Researcher: The target is a bacterial EthD domain-containing protein: MTVYRLTVLYGHPKDPKAFDEYYETVHLPLARKMEGFTGWTIGKCEPLVAGDVPPYYMVVGLYAETRERIEEILATPAGQAAVADVPNFATGGAWFTYHEEKVEVPLTLG

The starting antibody Fv is: VH: EVQLQESGAELMKPGASVKISCKATGYNFEFYFTEWIKQRPGHSLEWIGEILAILGITYYNEKVKGKVTFTADASSNTAYMQLSSLTSEDSAVYYCARGEGGTFYWGQGTTLTVSS VL: DIELTQSPATLSVTPGDSVSLSCRASQSVGNYLHWYQQKSHESPRLLIKYASQLESGIPSRFSGSGSGTDFTLSINSVETEDFGVYFCQQNDALPITFGGGTKLDIK

Co-folded model of the target and the binder:
Amino acid sequence: MTVYRLTVLYGHPKDPKAFDEYYETVHLPLARKMEGFTGWTIGKCEPLVAGDVPPYYMVVGLYAETRERIEEILATPAGQAAVADVPNFATGGAWFTYHEEKVEVPLTLG
Amino acid sequence: EVQLQESGAELMKPGASVKISCKATGYNFEFYFTEWIKQRPGHSLEWIGEILAILGITYYNEKVKGKVTFTADASSNTAYMQLSSLTSEDSAVYYCARGEGGTFYWGQGTTLTVSS
Amino acid sequence: DIELTQSPATLSVTPGDSVSLSCRASQSVGNYLHWYQQKSHESPRLLIKYASQLESGIPSRFSGSGSGTDFTLSINSVETEDFGVYFCQQNDALPITFGGGTKLDIK
């Protein structure tokens, strides 16, 4: 079984508190207007060892059946607004990659 | 200041190919769709398609399938439209535009003349 | 494809007149309808976005109204600089489409 995912990697911002506040109060409300994803995950990166700095600050996953479906959603007015907003908060950079994921063990959410 | 600068006017023969450039300044070019629009005298404006460089997204109007190719160069903040197999029907002003939520902020246009 | 039908095709007026330009969509586009002005030998300029939102720097004599399928651009007390062609454009669905335009001429 396979799924398709767009991964967004955010680098460490100059001001993590400002990043978090903007993301939650401005960016997510814009992005939530996008419809049609089959999954959407957001995770703050944690270091392997306490006190270390992980390679990235935050990782986002956007799921759909195909790359073409993700691209359709991003081309909607809501998608365009969400993508255009990224430079307003991603002071540590943002990287995007598409991939098909082979499901070896299904995610179980309790 | 947001600006789009297109390449200069082109005079081409039927059957040739042409590449029109659209250089962006004043904004985060790769995070916005670049739109391409054709304007012929006596005809409605025609949306050709769009490209979003940061995410590798391109869309073409079905009417131009096989005739048009979009590319972008993020290092020079420039989008390109290539038209192939030119005919007199391709004579028009071609605009690039910055898309913002589906609204357009237009460049100055490139006049293409195809004559035998 | 969503067709946008503009009427009238040409409108001849005297400066100081107030006018309304119509754009009708072949299916609902919600509020994803925008208006542009194009003067002779110039590129189009955005006037109204999302049916009714006046673009920054556009005079307040311009206004937009409507939703769904029927939209109106109004110019209150036309000035000589307003003569040109006006286009509506939708982005509710791909392909993005434009109306045929209304030419505003001096009488």

Modeller: All structures and binding effects here are computed estimates that no experiment has tested.

Researcher: Numbering each chain sequentially, what does heavy-chain G to A at position 101 do? This CDR-H3 glycine only grazes target P77 and Q80.

Modeller: It is predicted to boost binding, and the variant becomes the incumbent. A101 rests against P77 and makes a backbone hydrogen bond to Q80. The methyl probably fills a small gap while steadying the loop.

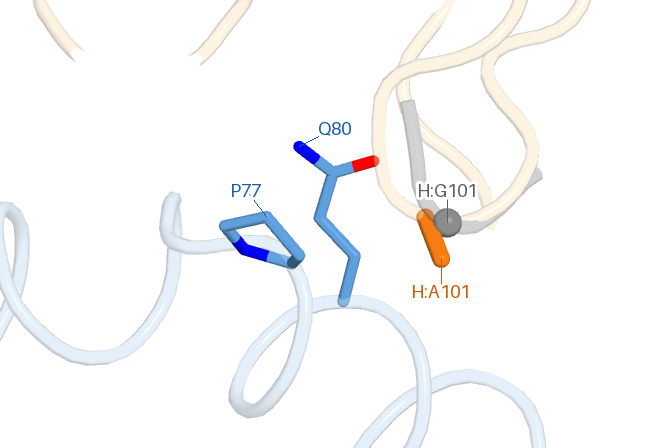
Heavy-chain G to A at position 101 near target P77 and Q80, with the old side chain gray, the new one orange and target residues blue. Dashes in these pictures mark polar contacts in a single prediction; the text follows the consensus of the predictions, so the two can differ.

Researcher: What about heavy-chain G to A at position 99 with E to D at position 100? Both barely reach target Q80.

Modeller: The pair is predicted to boost binding and is carried forward. Both still only brush Q80, and heavy-chain L55 loses target L74, so contacts don't explain the gain. CDR-H3 may be better shaped, but neither mutation can take the credit alone.

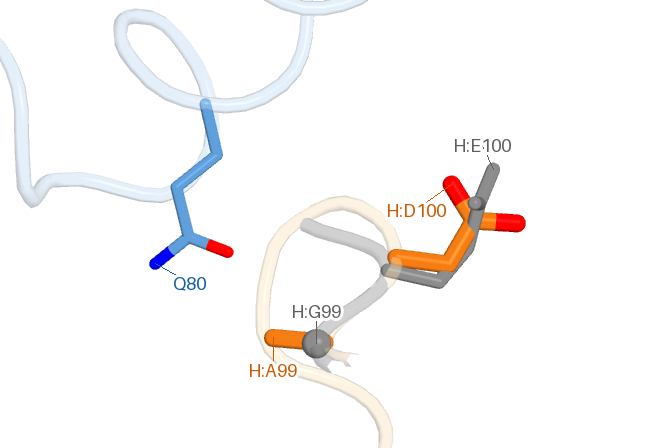
Heavy-chain G to A at position 99 and E to D at position 100, with target Q80.

Researcher: And light-chain V to I at position 29? The valine has no lasting contact with the target.

Modeller: Predicted binding is essentially unchanged, so the incumbent stays. Isoleucine makes no lasting contact either.

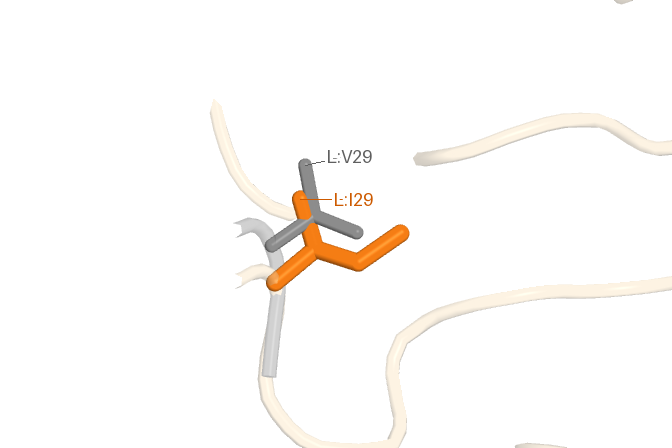
Light-chain V to I at position 29, with no target residue near enough to draw.

Researcher: Take heavy-chain F to Q at position 31 and Y to D at position 59. F31 lies against target V83, V86, P87 and F96. Y59 touches A75 and hydrogen-bonds to the backbone of E71 and E72.

Modeller: This is predicted to diminish binding sharply. The variant has no reliable placement, so its contacts are unknown. Glutamine is probably too polar for that hydrophobic patch, while aspartate is short and would bring negative charge toward two glutamates. Either could be responsible.

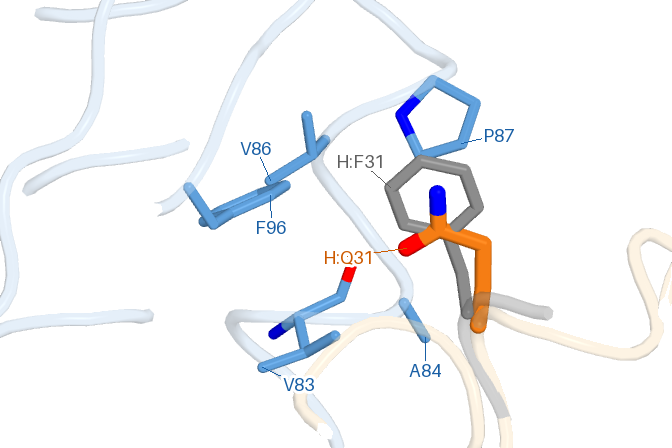
Heavy-chain F to Q at position 31, with target V83, A84, V86, P87 and F96.

Researcher: How does heavy-chain I to L at position 57 fare with A to L at position 99? I57 sits against target E71 and L74, while A99 skims Q80.

Modeller: The combination is predicted to diminish binding greatly, and the complex has no trustworthy arrangement. Leucine might crowd the base of CDR-H3 at position 99, though the two effects aren't separated.

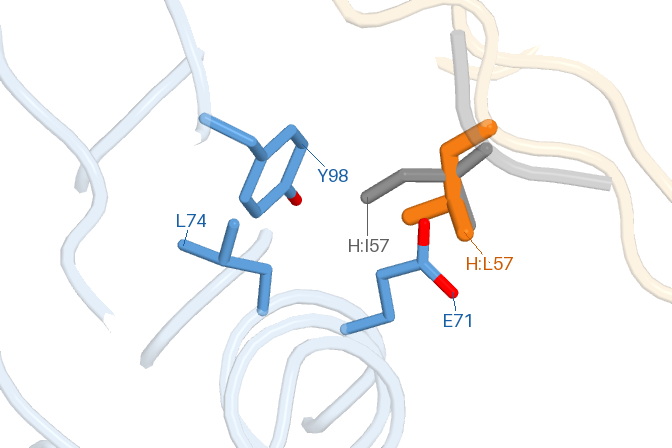
Heavy-chain I to L at position 57, with target E71, L74 and Y98.

Researcher: Suppose heavy-chain I to L at position 57 comes with F to W at position 31, the residue covering target V83, V86, P87 and F96.

Modeller: That is predicted to diminish binding. W31 keeps those partners, but L57 retains only E71. Heavy-chain F33 gains target L74, while heavy-chain L55 loses L6, V83 and its backbone hydrogen bond to Y98. Either mutation may displace CDR-H2. Since L57 allows a defined complex here, leucine at position 99 probably contributed to the previous loss.

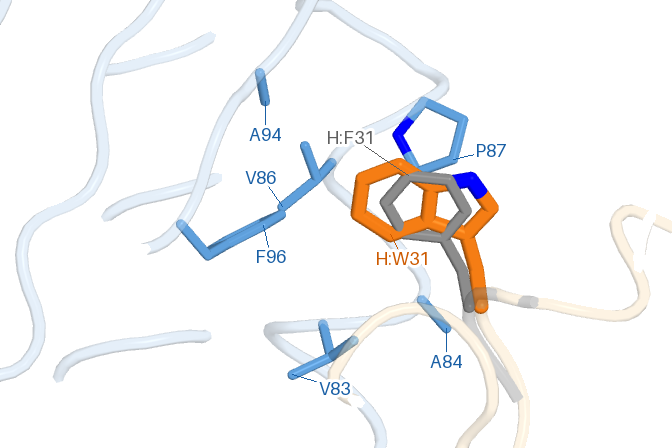
Heavy-chain F to W at position 31, with target V83, A84, V86, P87, A94 and F96.

Researcher: Consider heavy-chain F to I at position 33 and L to T at position 52. F33 contacts target A75 and Q80, and L52 contacts V83.

Modeller: Together they are predicted to diminish binding severely, leaving no dependable binding geometry. Both side chains shrink and one turns polar, which plausibly hollows out the middle of the interface.

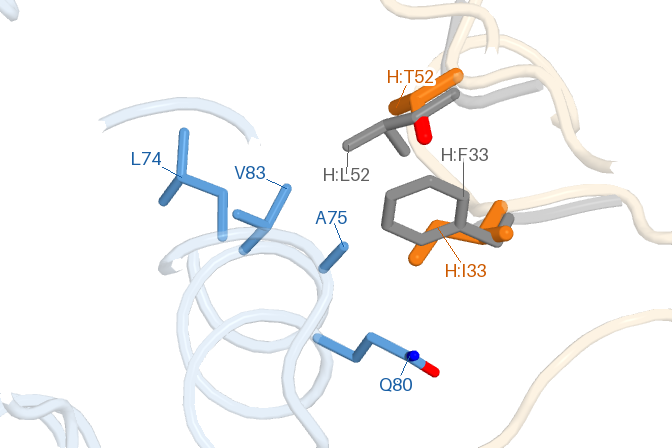
Heavy-chain F to I at position 33 and L to T at position 52, overlaid on the incumbent's pose, with target L74, A75, Q80 and V83.

Researcher: What happens with heavy-chain F to L at position 104? That phenylalanine has no consistent target contact.

Modeller: Binding is predicted to stay about level, and the incumbent holds. L104 also stays clear of the target. Heavy-chain A101 slips off target P77, apparently at little cost.

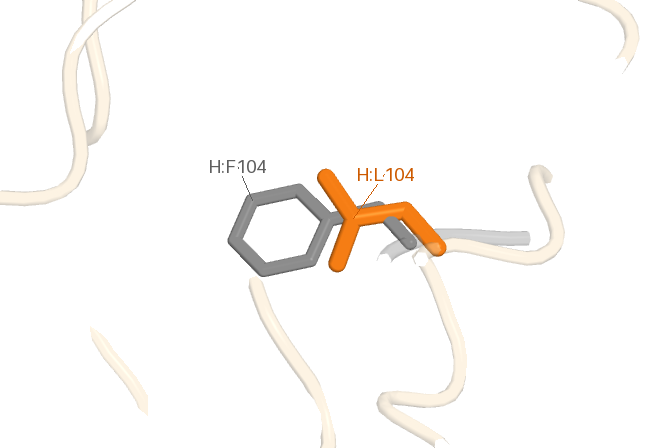
Heavy-chain F to L at position 104, with no target residue close enough to show.

Researcher: And heavy-chain F to W at position 33 alone, where the ring meets target A75 and Q80?

Modeller: It is predicted to diminish binding. W33 keeps both contacts, adds one with L74 and hydrogen-bonds to that residue's backbone. However, heavy-chain L55 loses target V83 and its hydrogen bond to Y98. The larger ring seems to gain local contacts by unseating CDR-H2.

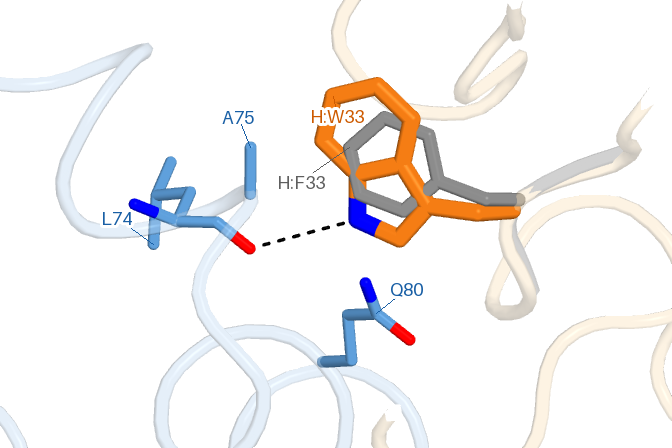
Heavy-chain F to W at position 33, with target L74, A75 and Q80.

Researcher: What of heavy-chain N to Q at position 28 with L to V at position 55? N28 leans on target P87. L55 touches L6, V83 and F96, with a backbone hydrogen bond to Y98.

Modeller: This variant is predicted to diminish binding. Q28 scarcely meets P87. V55 keeps F96 and the Y98 bond, but trades L6 and V83 for L74. Heavy-chain Y59 also loses both hydrogen bonds, and heavy-chain A101 leaves P77. Valine may be too short, though glutamine could share the blame.

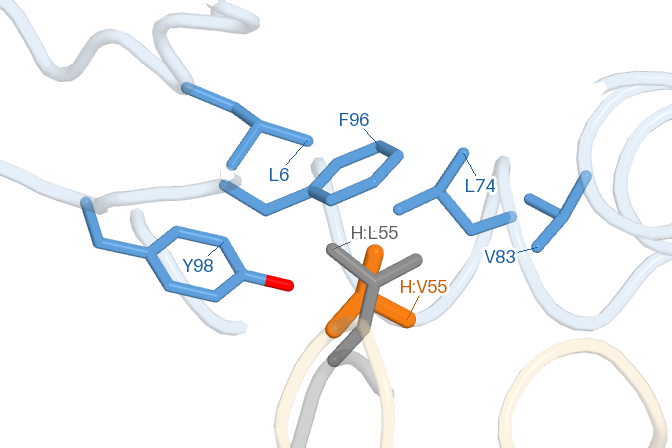
Heavy-chain L to V at position 55, with target L6, L74, V83, F96 and Y98.

Researcher: How about heavy-chain N to P at position 28 with light-chain N to A at position 91? The former rests on target P87, and the latter grazes P77.

Modeller: These are predicted to boost binding, giving a new incumbent. P28 stays against P87, and A91 still only grazes P77. Heavy-chain A101 shows its backbone hydrogen bond to Q80 again, a contact that comes and goes. Proline may stiffen CDR-H1, and alanine may suit a nonpolar neighbor, but their contributions aren't isolated.

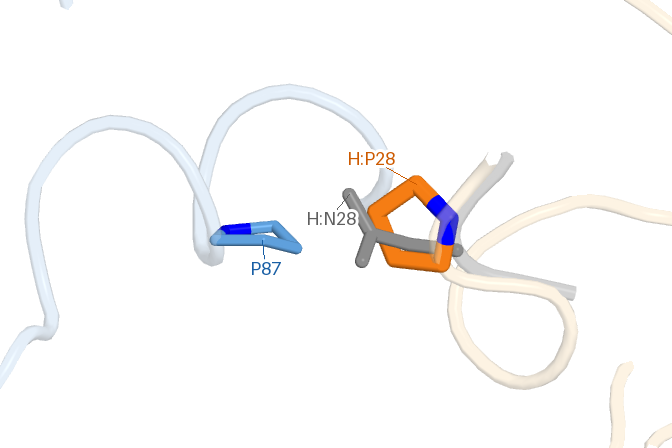
Heavy-chain N to P at position 28, with target P87.

Researcher: Take heavy-chain F to M at position 31 and I to V at position 54. Both touch target F96, and F31 also covers V83, V86 and P87.

Modeller: The pair is predicted to diminish binding. Both keep their partners, while heavy-chain L52 loses target V83 and heavy-chain L55 gains packing against Y98. Flexible methionine and smaller valine may fill the same patch less snugly.

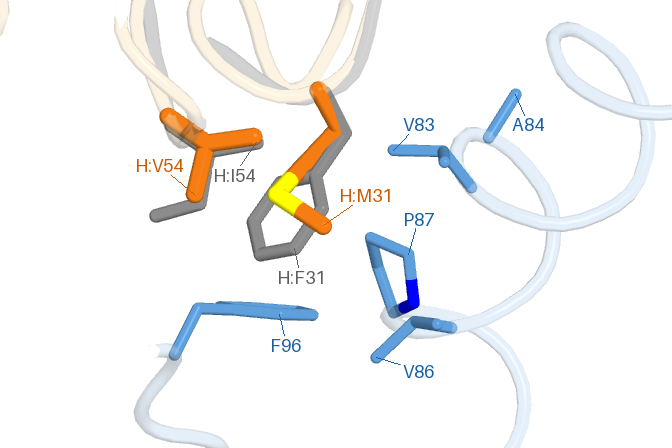
Heavy-chain F to M at position 31 and I to V at position 54, with target V83, A84, V86, P87 and F96.

Researcher: And heavy-chain G to N at position 102 with light-chain Y to F at position 32? G102 makes a backbone hydrogen bond to target Q80, and Y32 lies against P77.

Modeller: They are predicted to diminish binding. N102 keeps that bond and adds another to Q80, and F32 stays on P77, so the contacts don't account for it. The loop may need glycine's flexibility, or the tyrosine hydroxyl may matter.

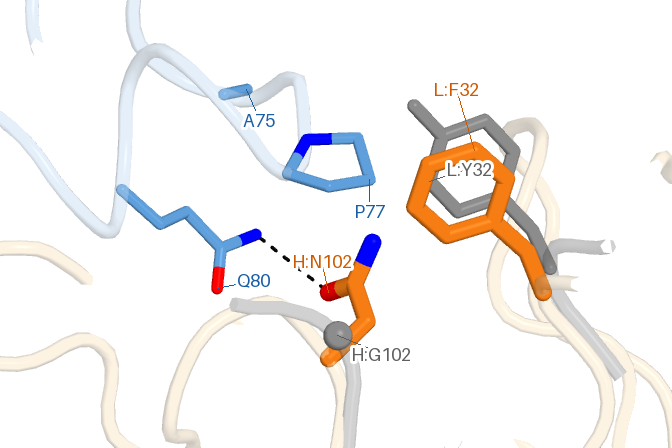
Heavy-chain G to N at position 102 and light-chain Y to F at position 32, with target A75, P77 and Q80.

Researcher: What does heavy-chain G to D at position 56 do? The glycine brushes target R67 and E71.

Modeller: It is predicted to leave binding much the same and isn't kept. D56 makes no stable contact, even with R67. Heavy-chain L55 loses V83 and swaps its Y98 hydrogen bond for packing there, which may offset the loss.

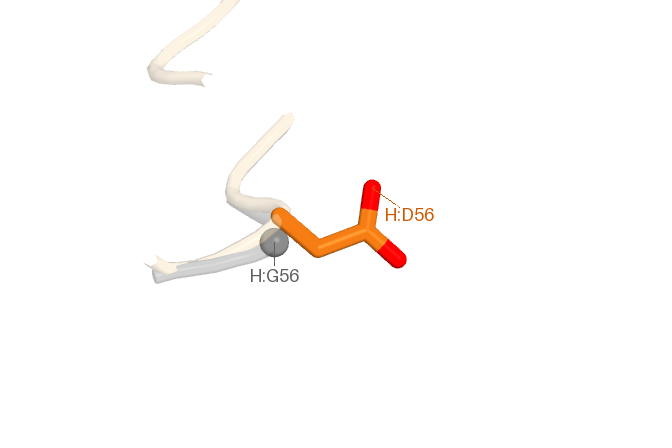
Heavy-chain G to D at position 56, with no target residue within drawing range.

Researcher: Consider heavy-chain Y to I at position 32 and D to N at position 100. Y32 sits on target A84, and D100 skims Q80.

Modeller: The variant is predicted to diminish binding. The same contacts persist, leaving the cause unclear. Losing the ring or the charge might alter how the loops are supported.

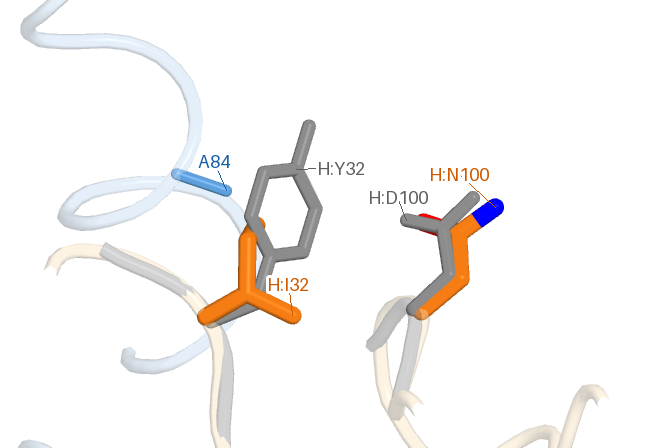
Heavy-chain Y to I at position 32 and D to N at position 100, with target A84.

Researcher: What about heavy-chain F to Y at position 31 with G to D at position 102? F31 covers target V83, V86, P87 and F96, and G102's backbone bonds to Q80.

Modeller: This is predicted to diminish binding substantially. Y31 keeps its partners, but D102 loses the Q80 bond and presses against P77. A charge beside proline or a hydroxyl in the hydrophobic patch could each be costly.

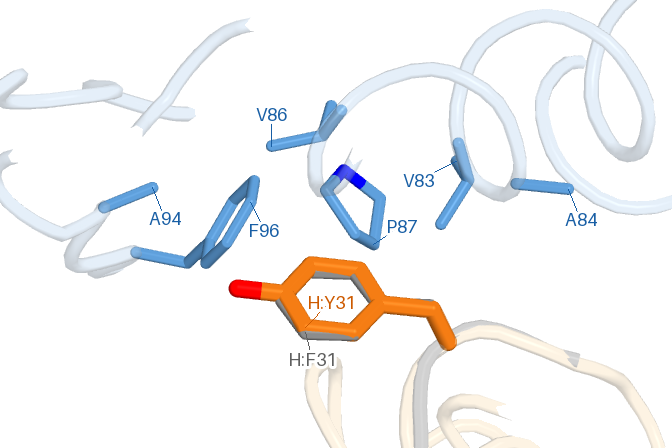
Heavy-chain F to Y at position 31, with target V83, A84, V86, P87, A94 and F96.

Researcher: Which design comes out best overall?

Modeller: The incumbent with heavy-chain P28, A99, D100 and A101 and light-chain A91. It is predicted to bind far better than the start, with a confidently modelled interface: VH: EVQLQESGAELMKPGASVKISCKATGYPFEFYFTEWIKQRPGHSLEWIGEILAILGITYYNEKVKGKVTFTADASSNTAYMQLSSLTSEDSAVYYCARADAGTFYWGQGTTLTVSS VL: DIELTQSPATLSVTPGDSVSLSCRASQSVGNYLHWYQQKSHESPRLLIKYASQLESGIPSRFSGSGSGTDFTLSINSVETEDFGVYFCQQADALPITFGGGTKLDIK

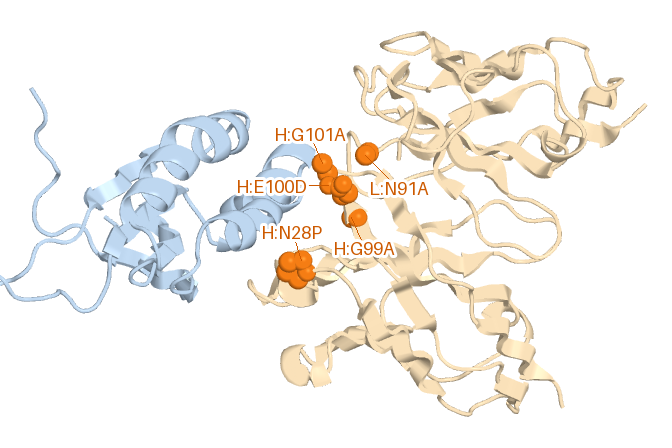
The final complex, with the target pale blue, the binder pale orange and side chains that differ from the start as orange spheres.

Researcher: What does this target want from a binder?

Modeller: The predictions favor closely fitted hydrophobic side chains across its helices and neighboring strands. Heavy-chain F31, L52, I54 and L55 cover the patch formed by target L6, V83, V86, P87 and F96, with P28 and Y32 alongside. Heavy-chain F33, I57 and Y59 hold the stretch from target E71 to Q80, Y59 through hydrogen bonds to the backbone. Near target P77 and Q80, small residues are favored, heavy-chain A101 and G102, beside the ring of light-chain Y32.

The predictions argue against tryptophan at heavy-chain position 33, even with its extra contacts. Less certainly, because those mutations came in pairs, they disfavor replacing heavy-chain F31 or G102, adding bulk at position 99, and putting shorter or polar side chains in place of the CDR-H2 residues that grip the target.